Mutating a three-helix minibinder against a probable dihydroxyacetone kinase regulator

The target, a probable dihydroxyacetone kinase regulator from Bacillota: MPIDMKAAICRSASELLTKKRTKKLTVKDIVEECGITRQTFYYHFQDIPDLICYMMEQGSKELLENCLAQPTLEDKIRYLLSVALNARPLIQRTIPSSYQSELEPLLLEQFYSFFDQLTNESASSSLVSDSLTASQRKLLLRYHSLAFLGLVRTWSKDDSAHMDEIVHDLAQFFTHKTH

The starting binder, 94 residues long: DDDDIEAAAIAFLINLVFRLLKRISKRIEDSDDDDDDDDRQALSDFLREVLRRLRAILFAMRDGNDDDDDDDADALIALLDFIEDYIDRHFDDD

Co-folded model of the target and the binder:
């Protein structure tokens, strides 16, 4: 298969950002780090801001990959839940309430992607995705995404004291819903 | 472990702020043209305030934590610097 040049350019830019701590990331620096020509860079990206947009869009994909790398279904759910719960007070402190409704579609997209991939990885039996129509699968993914957002939004200190039990139950709900 | 989740939550937040920036910017570009420069400046001012608050969180994380947390905070601070440069180029009147 061809080399994923966008990914290679992104890795080079990321290394320059972390090693140099520079505010002036240039096409020259990137092509030297990546071992490519300016022509190759401009074939893939219009300019540096276009590259940064692409890099930030890939960040959501990386979070999902880290979640799915956890060893068990419970661990995957725990990871996503823990990240979301730790992000909640940061969102409240940094983003004014007038913009928080703008975040809801973005959060739902992230949770939908997680549950979508989770059903793909657990396709080892007929009780998972094989028994569902495409329409039923889409509804189930939407249902879990909305429920998960609601759970994070209403999460209490008492829920935190029972985290292991709740995660275990959520894993059971997810597998039972695919029957 | 706990430090890994905290860094992931901050990275998640930074990514979320960038996606919010793009969503609102696109809506402004797609709307009536008469107010585009004022709307862009207001968005720029808002996002700069959000970045200031995030930077304060990351500096507190770097100053109070282990060397590993310092490296993670430094990388995230570099990304905030790029987002600010992006705002300078695309949302401010020049």

The site is mostly helical. The binder's first helix runs along a largely nonpolar stretch that includes target Met56, Leu63, Val83, Leu90 and Leu107, with charged Glu57 and Glu102 nearby. Its second helix meets target Thr94, Pro96 and Tyr99, and its third reaches target Leu17, Arg21, Leu25 and Ile52. Every structure and outcome here is computed, and none is measured.

Each mutant is made from, and compared with, the working design: the best so far, initially the starting binder. Mutations always refer to binder positions.

1. Ile10, in the first helix, only grazes target Leu90. By your best estimate, does I10H strengthen, weaken or preserve binding?

Prediction: Preserves it, by this estimate. His10 rests against Leu90, but this position probably lies too near the edge of the interface for that to matter. The mutation is not kept.

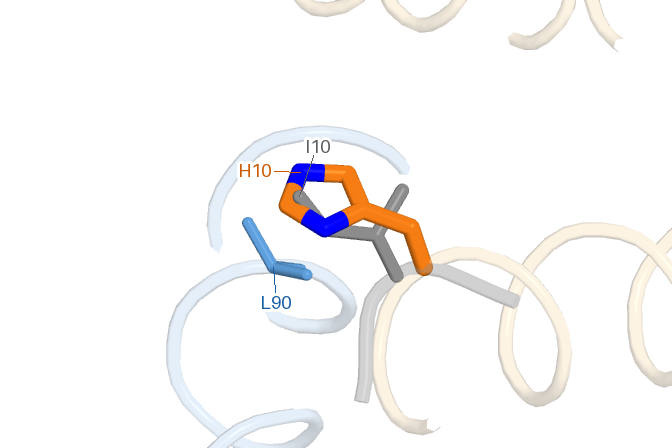
I10H beside target Leu90, with the old side chain in gray, the new one in orange and the target in blue. Dashes in these pictures mark polar contacts in a single prediction; the discussion ignores those that don't recur across predictions.

2. Ala9, in the first helix, sits against target Asn86 and Ala87, while Leu79, in the third, touches target Met56. Would you rate A9Q+L79N as positive, negative or null for affinity?

Prediction: Null, most likely. Gln9 trades Ala87 for target Leu90, and Asn79 still meets Met56. Both positions seem to accept a polar side chain, at least together. Neither mutation is kept.

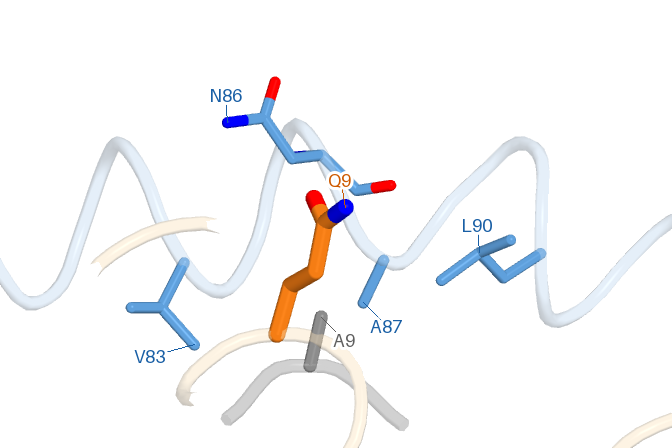
A9Q with target Val83, Asn86, Ala87 and Leu90.

3. Binder Ile10 brushes target Leu90, and Phe12, also in the first helix, nestles among target Leu63, Val83, Ala87, Leu107 and Gln110. What does I10L+F12L do to target engagement?

Prediction: Probably no change. Leu10 settles onto Leu90, while Leu12 retains only Leu63 and Val83. A smaller hydrophobic side chain may be enough at position 12, though Leu10 could be masking a loss. The working design stands.

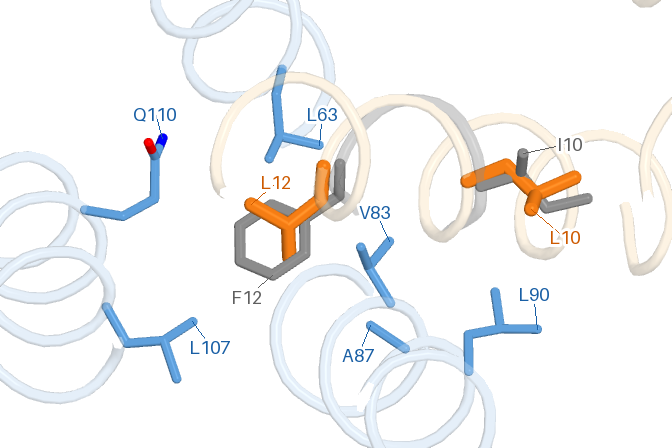
I10L+F12L with target Leu63, Val83, Ala87, Leu90, Leu107 and Gln110.

4. Ala8, in the first helix, skims target Tyr79 and Val83, and binder Phe12 fills the patch between target Leu63, Val83 and Leu107. Is A8S+F12S a tighter or a looser binder than the working design?

Prediction: Looser. Ser8 stays marginal, and Ser12 hardly reaches target Leu63 and Gln110. The likely cost is that a small polar residue leaves uncovered a nonpolar patch that leucine could still partly fill, although the mutations are not tested separately. Both are dropped.

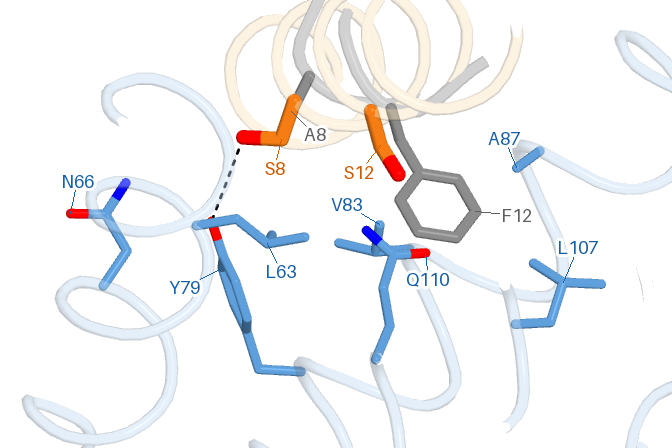
A8S+F12S with target Leu63, Tyr79, Val83, Ala87, Leu107 and Gln110.

5. Leu20, in the first helix, lies against target Glu102 and Leu103, and Phe82, in the third, against target Leu17, Leu25 and Ile52. Does L20E+F82I strengthen, weaken or preserve binding?

Prediction: Weakens it greatly, by this estimate. Glu20 brings a negative charge close to Glu102, and binder Arg27 loses its salt bridge to that residue. Ile82 keeps the old partners. Charge repulsion is therefore the more obvious suspect, though isoleucine's shape may contribute. Neither is carried forward.

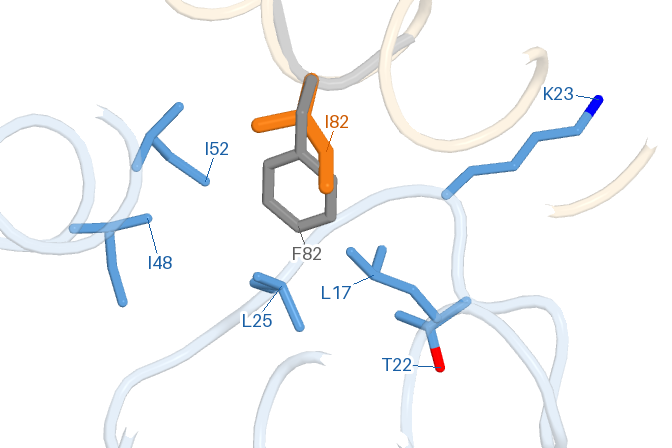
F82I with target Leu17, Leu25, Ile48 and Ile52.

6. Ala75, in the third helix, makes only glancing contact with target Thr18. Is A75I positive, negative or null for affinity?

Prediction: Null, most likely. Ile75 packs against Thr18, while binder Asp74 loses its salt bridge to target Arg21. These changes may cancel, or both may be minor. Alanine stays.

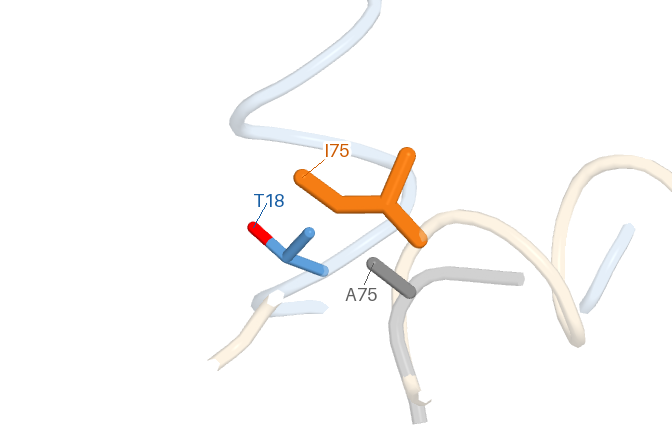
A75I beside target Thr18.

7. Leu54, in the second helix, leans on target Thr94, and Asp74, in the third, forms a salt bridge with target Arg21. What is the consequence of L54M+D74N for engagement?

Prediction: Probably no change. Met54 keeps the Thr94 contact, and Asn74 finds no lasting partner. The salt bridge appears dispensable, as ion pairs exposed to water often are. The working design is unchanged.

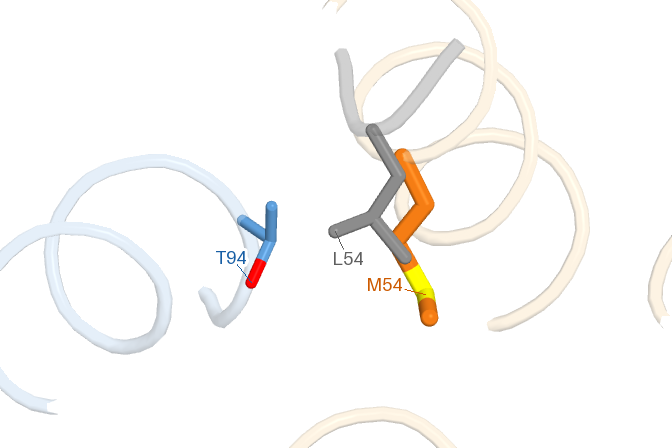
L54M beside target Thr94.

8. In the first helix, Phe18 covers target Cys53 and Met56, and Leu20 meets target Glu102 and Leu103. Relative to the working design, is F18L+L20G tighter or looser?

Prediction: Much looser. The binder shifts on the target. Leu18 keeps its partners and adds target Glu57, but Gly20 scarcely touches target Leu106, and binder Asn15 and Arg19 lose their hydrogen bonds to the target backbone. Glycine removes packing and tends to destabilize helices. Together with mutant 5, this suggests that Leu20 matters, although F18L may share the blame. Both mutations are discarded.

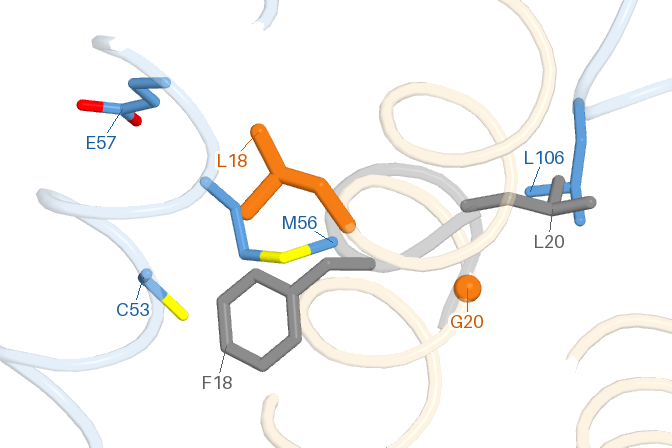
F18L+L20G with target Cys53, Met56, Glu57 and Leu106, the old binder overlaid on the new pose.

9. Ile57, in the second helix, rests on target Leu90. Would you expect I57V to strengthen, weaken or preserve binding?

Prediction: Preserves it, by this estimate. The shorter Val57 leaves Leu90 and just brushes target Arg93, so the original contact probably contributes little. Isoleucine stays.

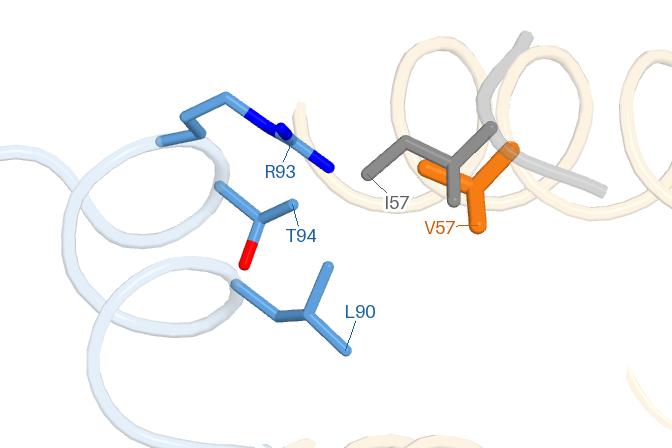
I57V with target Leu90, Arg93 and Thr94.

10. Binder Ala9 faces target Asn86 and Ala87, and binder Phe18 lies over target Cys53 and Met56. How would you rate A9I+F18L for affinity: positive, negative or null?

Prediction: Negative, most likely. Ile9 keeps the same neighbors, but binder Ile5 loses target Ser82, Val83 and Asn86. Leu18 exchanges Met56 for target Ile52. Branching near the backbone might pry up the helix end in a way that flexible Gln9 does not, or the Phe18 ring may be missed. The causes cannot be separated, and neither mutation is kept.

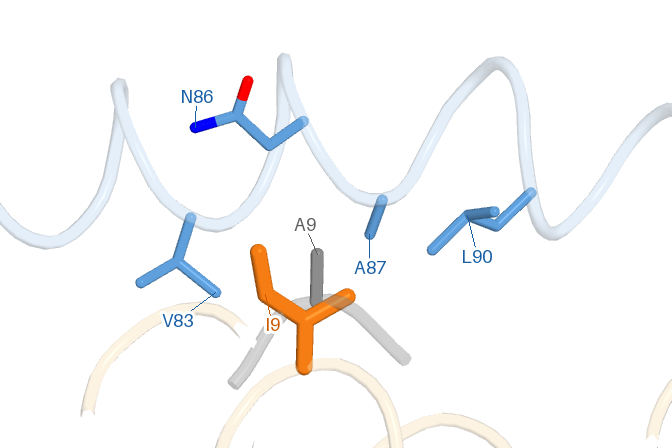
A9I with target Val83, Asn86, Ala87 and Leu90.

11. Ile5, near the start of the first helix, touches target Tyr79, Ser82, Val83 and Asn86. How does I5L affect target engagement?

Prediction: Probably no change. Leu5 holds only Tyr79 and Ser82, so close packing here seems unnecessary. That weakens the case for blaming Ile5's lost contacts in mutant 10. The working design stands.

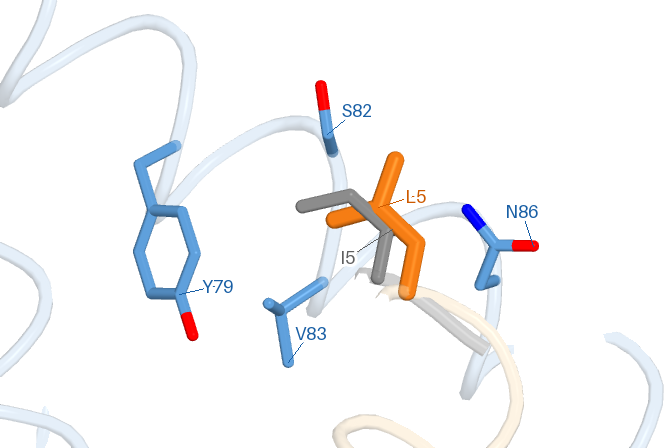
I5L with target Tyr79, Ser82, Val83 and Asn86.

12. Phe46, in the second helix, packs against target Pro96 and Tyr99. Is F46L a tighter or a looser binder than the working design?

Prediction: Neither; the modelled affinity is about the same. Leu46 reaches the same residues, which suggests that nonpolar contact is sufficient without an aromatic ring. The mutation is not adopted.

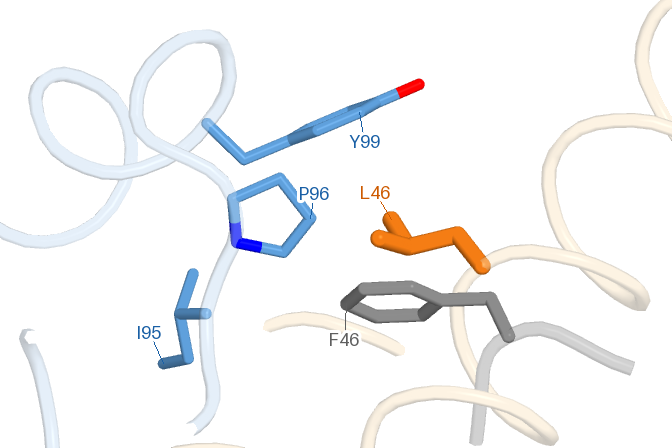
F46L with target Ile95, Pro96 and Tyr99.

13. Binder Ile10 sits at the fringe of target Leu90. What is your estimate for I10R: stronger, weaker or preserved binding?

Prediction: Preserved, by this estimate. Arg10 is just as loosely engaged with Leu90. Tolerance of histidine, leucine and arginine fits a position that mostly faces solvent. Isoleucine stays.

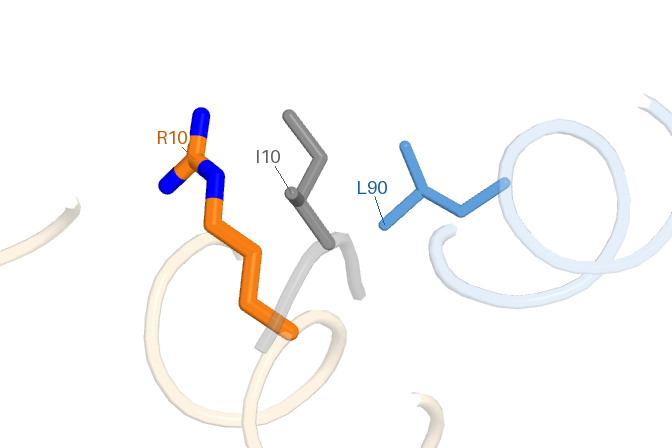
I10R beside target Leu90.

14. Phe82, in the third helix, lies among target Leu17, Leu25 and Ile52. Is F82L positive, negative or null for affinity?

Prediction: Strongly positive, most likely. Leu82 keeps Leu17 and Ile52 and swaps Leu25 for target Met55. Binder Asp85 now meets target Lys24, and binder Arg19 hydrogen-bonds to target Gln110. A compact side chain may seat the helix better than the rigid ring. Ile82 never gains the Met55 contact, so branching may matter too, though L20E obscures that comparison. F82L becomes the working design.

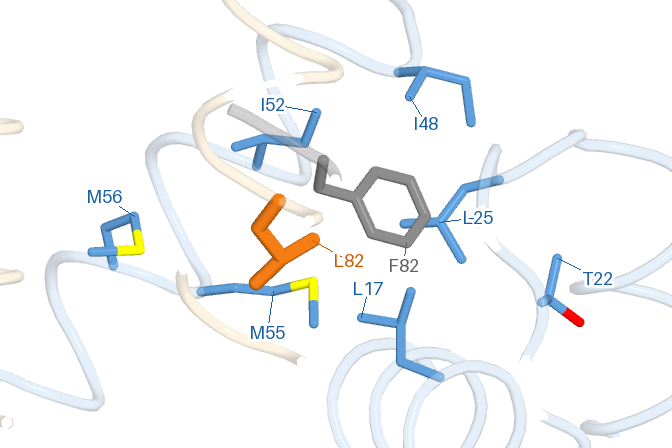
F82L with target Leu17, Leu25, Ile52, Met55 and Met56.

15. In the working design, first-helix Asn15 hydrogen-bonds to the backbone of target Met56 and touches target Ser60. Binder Phe46 meets target Ile95, Pro96 and Tyr99. What does N15F+F46M do to engagement?

Prediction: Probably stronger engagement. Phe15 gives up the hydrogen bond and spreads over target Met56, Gly59, Ser60 and Leu63, where glycine's lack of a side chain leaves room for a ring. Met46 keeps Pro96 and Tyr99. The new packing at position 15 is the likelier source of the gain, especially since F46L is neutral, but neither mutation is tested alone. Both are kept.

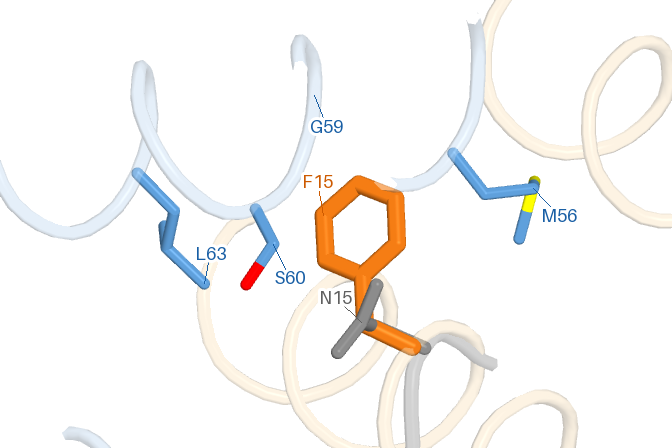
N15F with target Met56, Gly59, Ser60 and Leu63.

The best design overall is N15F+F46M+F82L, predicted to bind far better than the start, with a confidently modelled interface: DDDDIEAAAIAFLIFLVFRLLKRISKRIEDSDDDDDDDDRQALSDMLREVLRRLRAILFAMRDGNDDDDDDDADALIALLDLIEDYIDRHFDDD

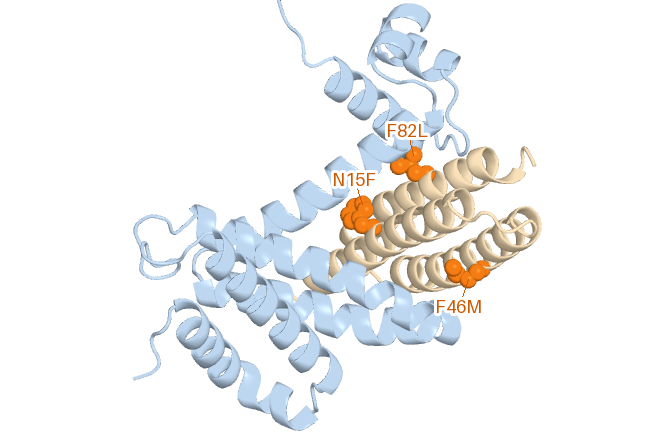
The final complex, with the target in pale blue, the binder in pale orange and the N15F, F46M and F82L side chains as orange spheres.

The predictions favor a binder whose first helix presents a hydrophobic face: phenylalanine or leucine at position 12 against target Leu63 and Val83, probably an aromatic ring at 15 over target Gly59, and leucine at 20 beside target Leu103. Phe18, over target Cys53 and Met56, is worth retaining, since both mutants that replace it fare worse. Binder Leu13 and Leu16 also pack in the interface but are untested. The clearest preference is in the third helix, for leucine over phenylalanine at 82, against target Leu17, Ile52 and Met55.

Position 46 accepts several nonpolar side chains against target Pro96 and Tyr99. Positions 5, 54, 57, 74, 75 and 79 tolerate the changes tried, and position 10 tolerates varied chemistry. The predictions argue against serine at 12, against glycine or a negative charge at 20 near target Glu102, and more tentatively against isoleucine at 9, though each of these warnings comes from a double mutant.